A phenylalanine on a β-strand gives this site its character: two leucines come just before it in the sequence, a second strand phenylalanine lies further along the chain, and together they offer a binder a greasy, aromatic surface. The target is the Mce-associated membrane protein from Actinokineospora alba, possibly a single domain of it. Every structure and every outcome below is computed, and none has been measured at the bench.

Target sequence: MQAVAAVALILASWFAIEDIRLRENANAGNRALVDSASTGEVTAQVSQAVRSVFSYDYNRLEQSRAVALQVLSGRAVEQYEQVMGRVAEQAATSKLVVSTSVRSIGLTDLRPDSARALLFIDAQSIRTTDNHRTSTSAGLFVTARRVDGRWKIIDLTPA

The binder is a 69-residue minibinder, and the first template reads as follows.

Starting binder sequence: EPTFYLSEDESLEEIKEKAKEFIKENPDPSNVEFIYIYLKGFLKERDDIENKEEIVEEIIEELKEILSS

Modelled complex:
């Protein structure tokens, strides 16, 4: 199995689940009222959360999972567990290391404890047995909430 | 990484200016697509703005001109 297929499978699995939920998603208010200090905090934390969720090391899958679970909440936790259940064996078998970066982030809504953002991300996968490298890009809409003083992802959908 | 956002009550002229500034500071062609997707979502919730599709397309054409100059 190609490293490209593994990365694409993870993203496709996540978004197939999210597509069903999009039809049930209620109207979310779009209010980006306040401003400079809060904007910097939420964009930094959401960007880091997305990097954590879409990055992993086959040799430390439990550590990768533990990190991701610290930045997810609500339904996103269940979806992460389901996606990783589907793909973890393939990632371990192919000995993949996946690293994700955020190309651009834009806030579409910001409230004291709630935010919504558009992100473009780039994921690189390395099959460590032969150093075969692949890359995939994606656009994501992210819903985040402040939980116990930290911004956590509660929903991810394809852009 | 490049960061973009609009305030809820910005006028169309303010939206155009912020989008152009973002592209001038971040001239990667993918950022035009980023702004397109952003604006379609952002303006969908702005009931006080009419002809949203035409407005988004006008802004996008201006951004493309910035990249080509």
């Amino acid at each position: 199995m190609q490293a490209v297929a593994a990365v694409a499978l993870i993203l496709a699995s996540w978004f197939a689940i999210e597509d069903i939920r999009l039809r049930e998603n209620a109207n979310a208010g779009n209010r980006a009222l306040v401003d400079s200090a809060s904007t910097g905090e939420v964009t930094a934390q959401v960007s880091q959360a997305v990097r954590s969720v879409f990055s992993y090391d086959y040799n430390r899958l439990e550590q990768s999972r533990a990190v991701a679970l610290q930045v997810l909440s609500g339904r996103a936790v269940e979806q992460y567990e389901q996606v990783m259940g589907r793909v973890a064996e393939q990632a371990a078998t192919s000995k993949l290391v996946v690293s994700t970066s955020v190309r651009s982030i834009g806030l579409t809504d910001l409230r004291p404890d709630s935010a919504r953002a558009l992100l473009f991300i780039d994921a690189q996968s390395i099959r460590t047995t032969d150093n075969h490298r692949t890359s995939t890009s994606a656009g994501l809409f992210v819903t985040a909430r402040r939980v116990d003083g930290r911004w956590k992802i509660i929903d991810l959908t394809p852009a | 990484e490049p960061t973009f956002y609009l305030s809820e009550d910005e006028s169309l002229e303010e939206i155009k200016e912020k989008a152009k500034e973002f592209i001038k500071e971040n001239p990667d062609p993918s950022n035009v697509e980023f702004i397109y997707i952003y604006l379609k979502g952002f303006l969908k919730e702005r009931d006080d703005i009419e002809n949203k599709e035409e407005i988004v397309e006008e802004i996008i054409e201006e951004l493309k001109e910035i990249l080509s100059s």

The phenylalanine is the target's Phe120, its neighbors are Leu118 and Leu119, and the second aromatic is Phe141. In the starting model, the binder's helix 2 covers this patch: binder Phe34 and Ile37 lie against it, Glu33 touches Phe120, and Tyr38 reaches Gly106, Leu107 and Thr108. At the start of the same helix, Ser30 and Asn31 hydrogen-bond to target Arg103 and Ser104. The binder's N-terminal segment runs beside the target strand from Val102 to Thr108, with the backbones of Pro2 and Phe4 hydrogen-bonded to the strand's backbone. Binder Glu1 forms a salt bridge with target Arg51 and a hydrogen bond with Ser47, both on a target helix, while Tyr5 rests on Thr39 and Leu107.

The first variant changes glutamate 45 to glutamine, and the prediction hardly moves, so the template stays as it is. Residue 45 is in helix 2 of the binder, beyond the part that covers the aromatic patch. Neither side chain holds a steady contact with the target. The mutation removes a negative charge while keeping nearly the same size, and that charge probably has little to act on here.

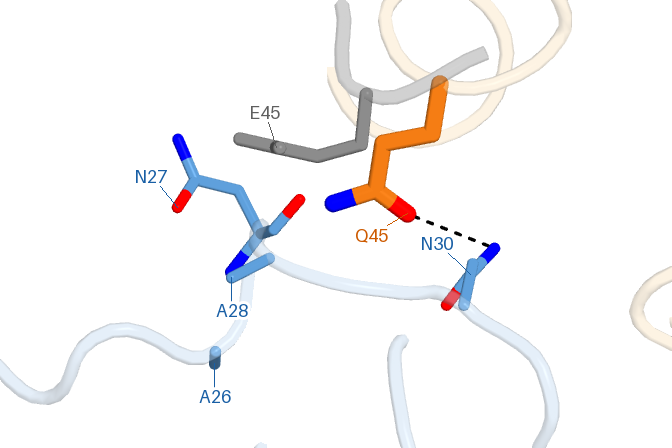
Glutamate 45 to glutamine on the binder, old side chain gray and new one orange, near target residues Ala26, Asn27, Ala28 and Asn30 in blue. These views use one predicted model apiece and draw its polar contacts as dashes; the discussion ignores those that don't recur across predictions.

Next, proline 2 to lysine: a large predicted loss, and the variant is dropped. Proline 2 sits in the N-terminal segment, where its backbone hydrogen-bonds to the backbone of target Ile105. Lysine keeps that bond and adds another with Arg103, so the hydrogen bonds alone do not explain the drop. One plausible cost is charge, since the mutation brings a positive side chain close to the target's own positive Arg103.

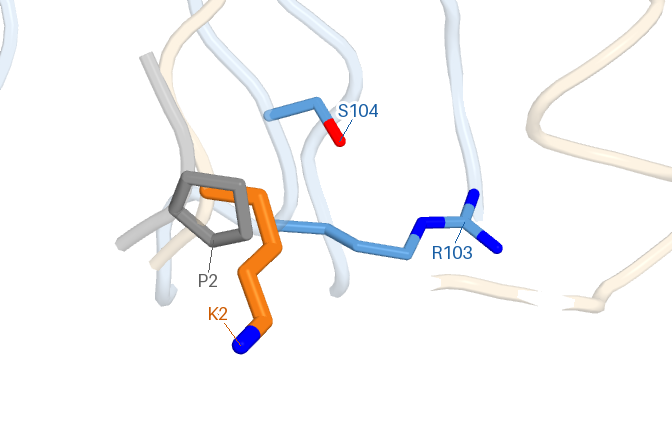
Proline 2 to lysine on the binder, with target residues Arg103 and Ser104.

Tyrosine 38 to phenylalanine leaves the prediction about level, and the template is kept. In helix 2, tyrosine 38 lies against target Gly106, Leu107 and Thr108, and its side chain also hydrogen-bonds to the backbone of Leu107. Phenylalanine gives up that bond but keeps all three packing contacts. The aromatic ring therefore seems to matter more here than the hydroxyl.

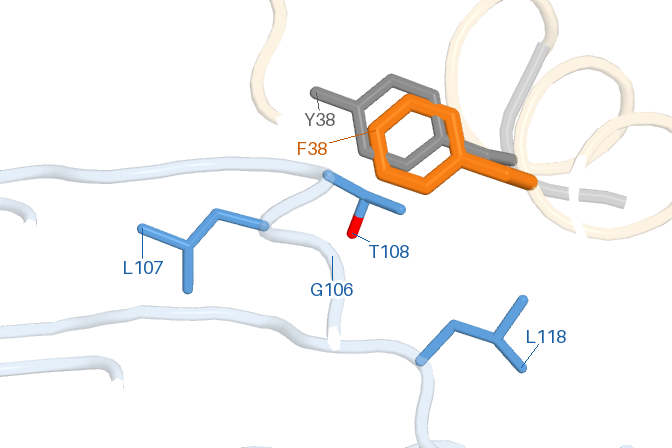
Tyrosine 38 to phenylalanine on the binder, with target residues Gly106, Leu107, Thr108 and Leu118.

Glutamate 45 to asparagine also ends roughly even with the template, which does not change. Asparagine is shorter than glutamate and uncharged, and like glutamate it finds no lasting partner on the target. Elsewhere in the model, binder Glu8 now rests against target Asn30, but this added contact brings no clear predicted benefit.

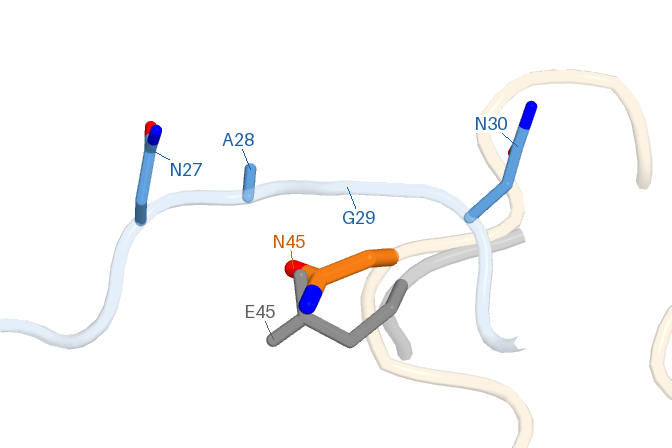
Glutamate 45 to asparagine on the binder, with target residues Asn27, Ala28, Gly29 and Asn30.

With glutamate 8 to proline, the variant comes out ahead in the prediction and becomes the new template. Residue 8 is in the loop that leads from the N-terminal segment toward the binder's first helix. Glutamate only grazes target Arg31 and Ala32, whereas proline settles against Arg31. The mutation gives up a negative charge near a positive residue, so charge attraction cannot be the source of the gain. Proline's rigidity, which may hold the loop in a shape that suits binding, is a likelier one.

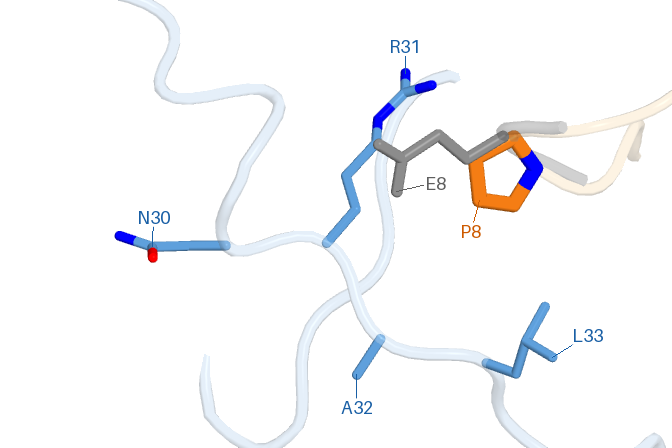
Glutamate 8 to proline on the binder, with target residues Asn30, Arg31, Ala32 and Leu33.

Serine 7 to proline, made on the template that already carries Pro8, brings another predicted gain. The template now holds both Pro7 and Pro8. Neither serine nor proline at position 7 has a steady contact with the target, so the interface does not account for the improvement. A stiffer loop before binding is a reasonable inference, though the model does not prove it.

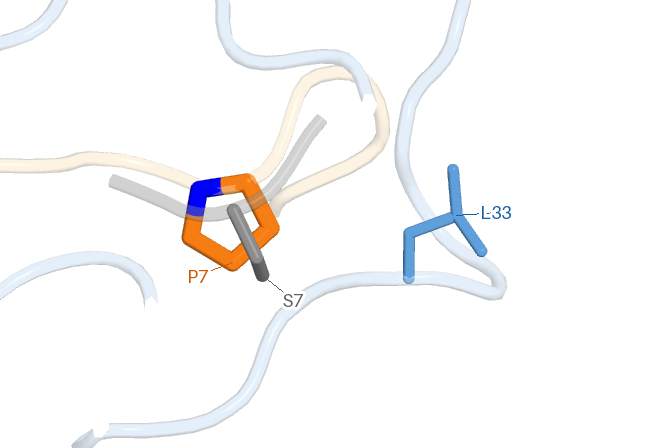
Serine 7 to proline on the binder, with target residue Leu33.

On this template, glutamate 45 to glutamine gives no meaningful predicted change, and the mutation is not kept. The contacts do differ this time. Glutamate 45 now hydrogen-bonds to target Asn27 and lies against it, while glutamine hydrogen-bonds to Arg31 instead. One polar contact replaces another, which may be why the two come out so close.

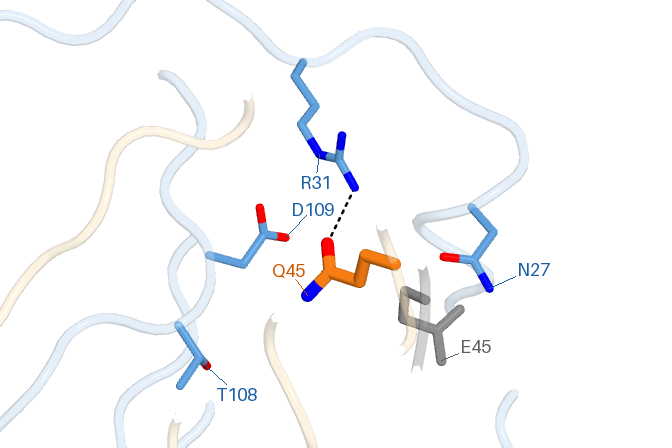
Glutamate 45 to glutamine on the binder carrying Pro7 and Pro8, with target residues Asn27, Arg31, Thr108 and Asp109.

Phenylalanine 4 to valine falls far behind in the prediction, and the template stands. Phenylalanine 4 is in the N-terminal segment, and its backbone hydrogen-bonds to the backbones of target Ile105 and Leu107. In the variant only the bond with Ile105 survives, and the whole modelled pose shifts. Valine is also hydrophobic but much smaller, so the lost bulk may be what leaves this segment poorly placed.

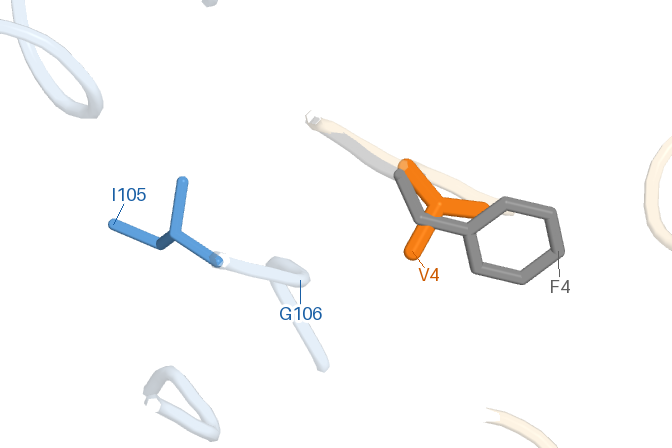
Phenylalanine 4 to valine on the binder, with target residues Ile105 and Gly106.

A large predicted loss follows phenylalanine 34 to tyrosine, and the variant is set aside. In helix 2, phenylalanine 34 is the side chain most deeply involved with the greasy patch, touching target Ser104, Ile105, Gly106, Leu118, Leu119 and Phe120. The mutation adds just one hydroxyl, yet the model no longer settles on a trustworthy arrangement, so its new contacts cannot be read. A polar group probably fits badly among so many hydrophobic neighbors.

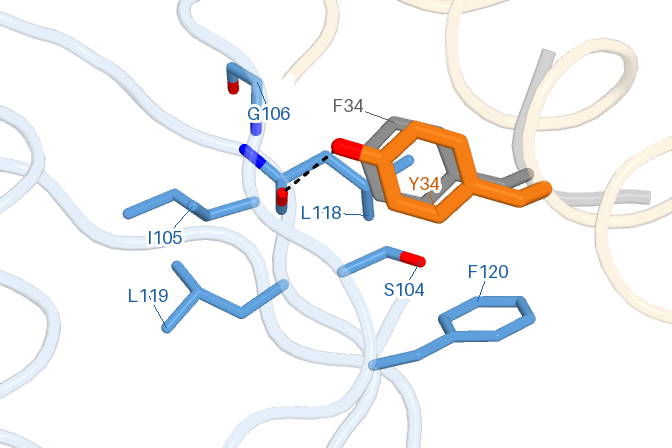
Phenylalanine 34 to tyrosine on the binder, with target residues Ser104, Ile105, Gly106, Leu118, Leu119 and Phe120.

Glutamate 1 to aspartate comes out far behind in the prediction, so glutamate stays in the template. At the binder's first residue, glutamate pairs with target Arg51, hydrogen-bonds to Ser47 and lies against Val102 and Ile105. Aspartate has the same charge and keeps the salt bridge, but the other contacts disappear. Its shorter side chain probably cannot reach all of these partners at once, though that may not account for so large a drop.

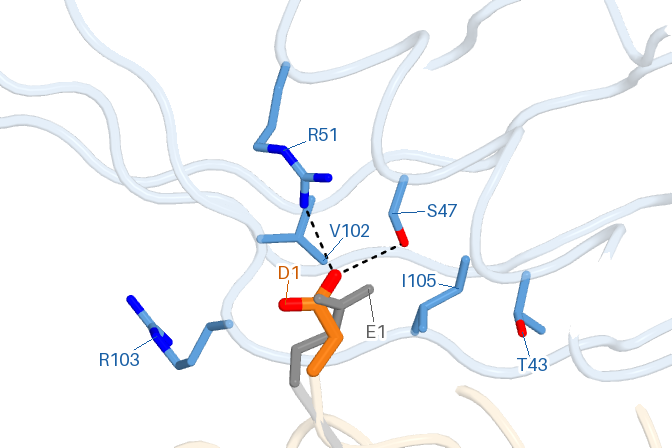
Glutamate 1 to aspartate on the binder, with target residues Thr43, Ser47, Arg51, Val102, Arg103 and Ile105.

For phenylalanine 4 to histidine the prediction again shows a large loss, and the template is unchanged. The original residue's backbone bonds to Ile105 and Leu107 cannot be compared with new ones, because the variant has no reliably modelled placement. Histidine keeps an aromatic ring, but a smaller and more polar one. Together with the valine result, this suggests that position 4 needs a side chain both large and hydrophobic.

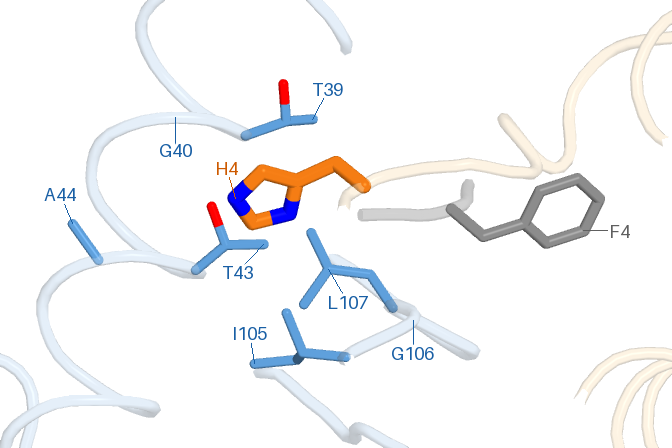
Phenylalanine 4 to histidine, with the variant laid onto the earlier design's pose, near target residues Thr39, Gly40, Thr43, Ala44, Ile105, Gly106 and Leu107.

Aspartate 9 to proline is next, and it brings a steep predicted loss; the template keeps its aspartate. Residue 9 follows Pro7 and Pro8 in the loop and has no steady target contact before or after the mutation. The visible change is at a distance, where binder Glu1 loses its salt bridge with target Arg51. A third consecutive proline may force the loop into a shape that disturbs the N-terminal segment.

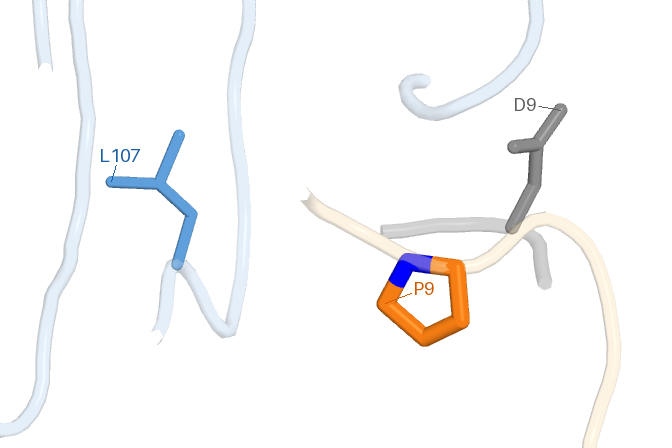
Aspartate 9 to proline, with the old binder laid onto the new pose, near target residue Leu107.

Aspartate 9 to asparagine, by contrast, makes no real difference to the prediction, and it is not carried forward. Asparagine is close to aspartate in size but has no charge, and neither residue touches the target steadily. The negative charge at position 9 therefore seems unimportant, which points to proline's own backbone constraints as the likelier problem in the preceding variant.

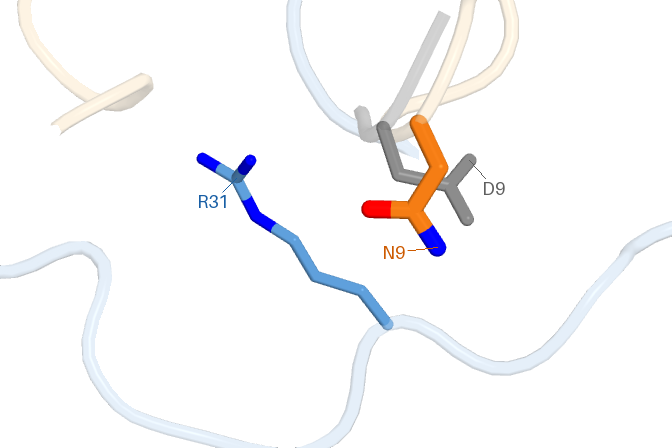
Aspartate 9 to asparagine on the binder, with target residue Arg31.

Glutamate 1 to proline holds level with the template in the prediction, and glutamate is retained. Proline loses the hydrogen bond to Ser47, the salt bridge with Arg51 and the contact with Ile105, keeping only Val102, while binder Thr3 gains a contact with Thr43. This is puzzling beside the aspartate variant, which keeps the salt bridge and does far worse. The salt bridge is evidently not essential in the model, and the contacts do not explain why these two variants differ.

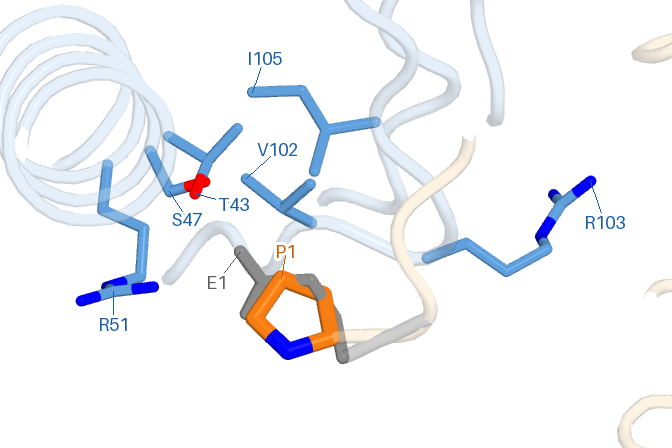
Glutamate 1 to proline on the binder, with target residues Thr43, Ser47, Arg51, Val102, Arg103 and Ile105.

Mutating glutamate 33 to proline also leaves the prediction nearly where it was, and the template does not move. Glutamate 33 lies near the start of helix 2, against target Phe120. Proline makes only slight contact with that ring, while binder Thr3 picks up a contact with Thr43. Proline often breaks helices, but it is usually tolerated in the first turn, which may be why little is lost.

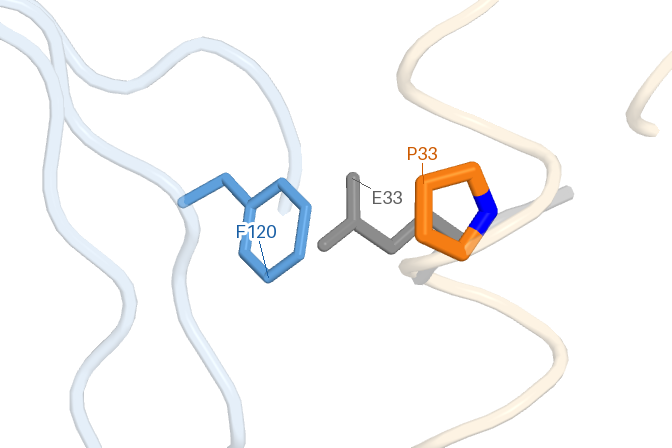
Glutamate 33 to proline on the binder, with target residue Phe120.

Isoleucine 37 to aspartate comes out behind in the prediction, a plain loss, and is rejected. From helix 2, isoleucine 37 lies against target Leu118, Phe120 and Phe141, in the heart of the greasy patch. Aspartate only brushes these residues and Ala159. A charged side chain is likely to pay a price for sitting among hydrophobic ones, and it is also too small to fill the same space.

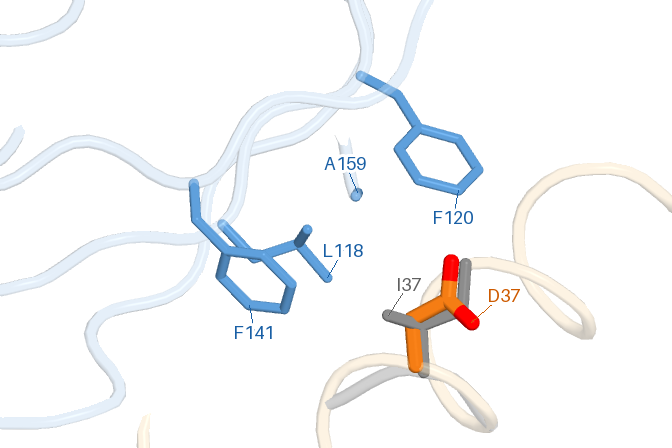
Isoleucine 37 to aspartate on the binder, with target residues Leu118, Phe120, Phe141 and Ala159.

Glycine 41 to alanine earns a predicted gain, and the template now carries Pro7, Pro8 and Ala41. Position 41 is one helical turn beyond isoleucine 37. Glycine has no side chain and makes no steady contact, whereas alanine's methyl group rests on target Phe141. That small extension of the hydrophobic contact is a natural explanation, though alanine also suits a helix better than glycine does.

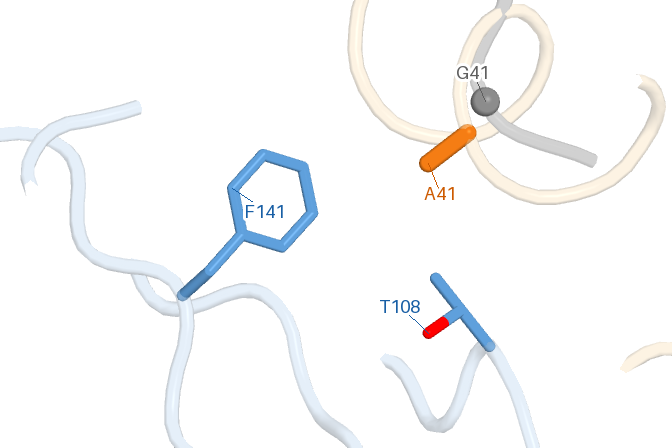
Glycine 41 to alanine on the binder, with target residues Thr108 and Phe141.

Tyrosine 38 to phenylalanine, now tried beside Ala41, is once more about even in the prediction, and tyrosine remains. The contacts repeat the earlier pattern: the hydrogen bond to the backbone of target Leu107 goes, while packing against Gly106, Leu107 and Thr108 stays. The hydroxyl again looks dispensable in the model.

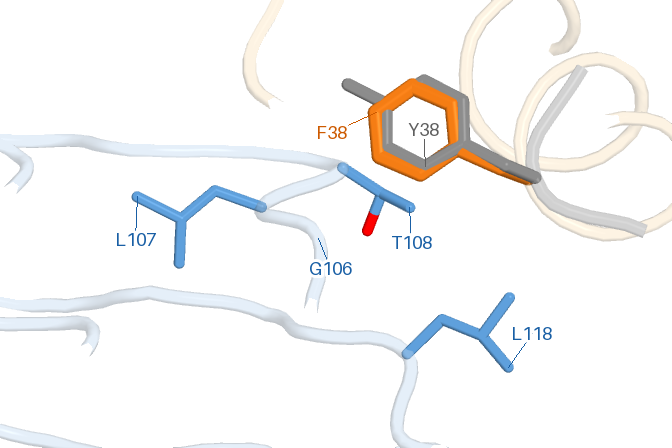
Tyrosine 38 to phenylalanine on the binder carrying Ala41, with target residues Gly106, Leu107, Thr108 and Leu118.

Glutamate 10 to tyrosine produces no notable predicted change, and the template is left alone. Residue 10 is in the loop just after the two prolines, and neither glutamate nor tyrosine makes a steady contact with the target. A large aromatic side chain can add little to an interface it does not reach.

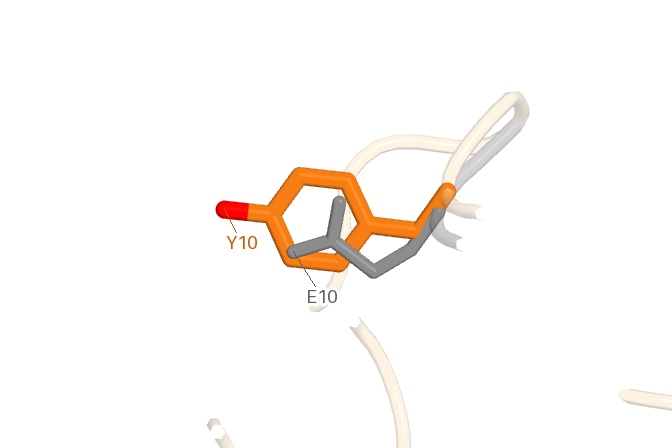
Glutamate 10 to tyrosine on the binder, at a position with no target residue close enough to be drawn.

The best design is therefore the template with serine 7 to proline, glutamate 8 to proline and glycine 41 to alanine. It is predicted to be far better than the starting binder, and its modelled interface is confident.

Final binder sequence: EPTFYLPPDESLEEIKEKAKEFIKENPDPSNVEFIYIYLKAFLKERDDIENKEEIVEEIIEELKEILSS

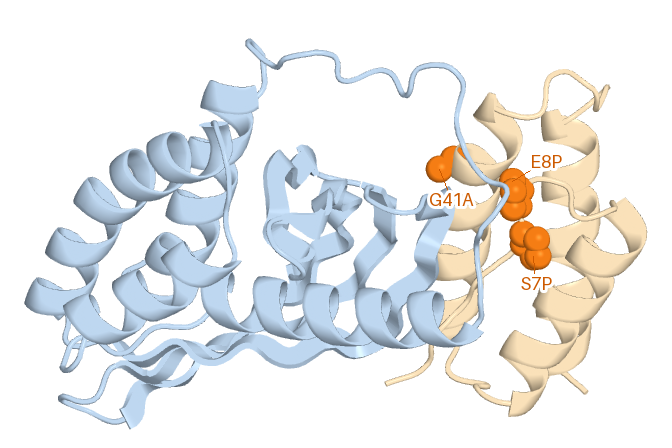
The whole final complex, with the target in pale blue, the binder in pale orange and the side chains that differ from the start as orange spheres.

What this target wants, as far as the predictions go, is a hydrophobic helix face against Leu118, Phe120 and Phe141, and a well-placed N-terminal segment beside the strand from Val102 to Thr108. On the helix, they favor phenylalanine over tyrosine at position 34 and isoleucine over aspartate at 37. Position 38 needs an aromatic ring, to judge from the only two residues tried there, and the ring works with or without its hydroxyl. At 41, a small methyl group is favored over none.

In the N-terminal segment, the predictions favor phenylalanine at position 4 over smaller valine or more polar histidine, and proline at 2 over lysine. Position 1 is less clear: glutamate and proline come out about level, aspartate does far worse, and a salt bridge to Arg51 is no guarantee of success. In the loop, proline helps at 7 and 8 but is strongly disfavored at 9, so stiffness pays only in the right place.

Positions 10 and 45 tolerate the changes tried, as does 33, even though it touches Phe120. The main things to avoid are polar or charged groups facing the greasy patch, a shrunken side chain at position 4, and a proline at position 9. Whether any of these designs binds in reality remains unknown.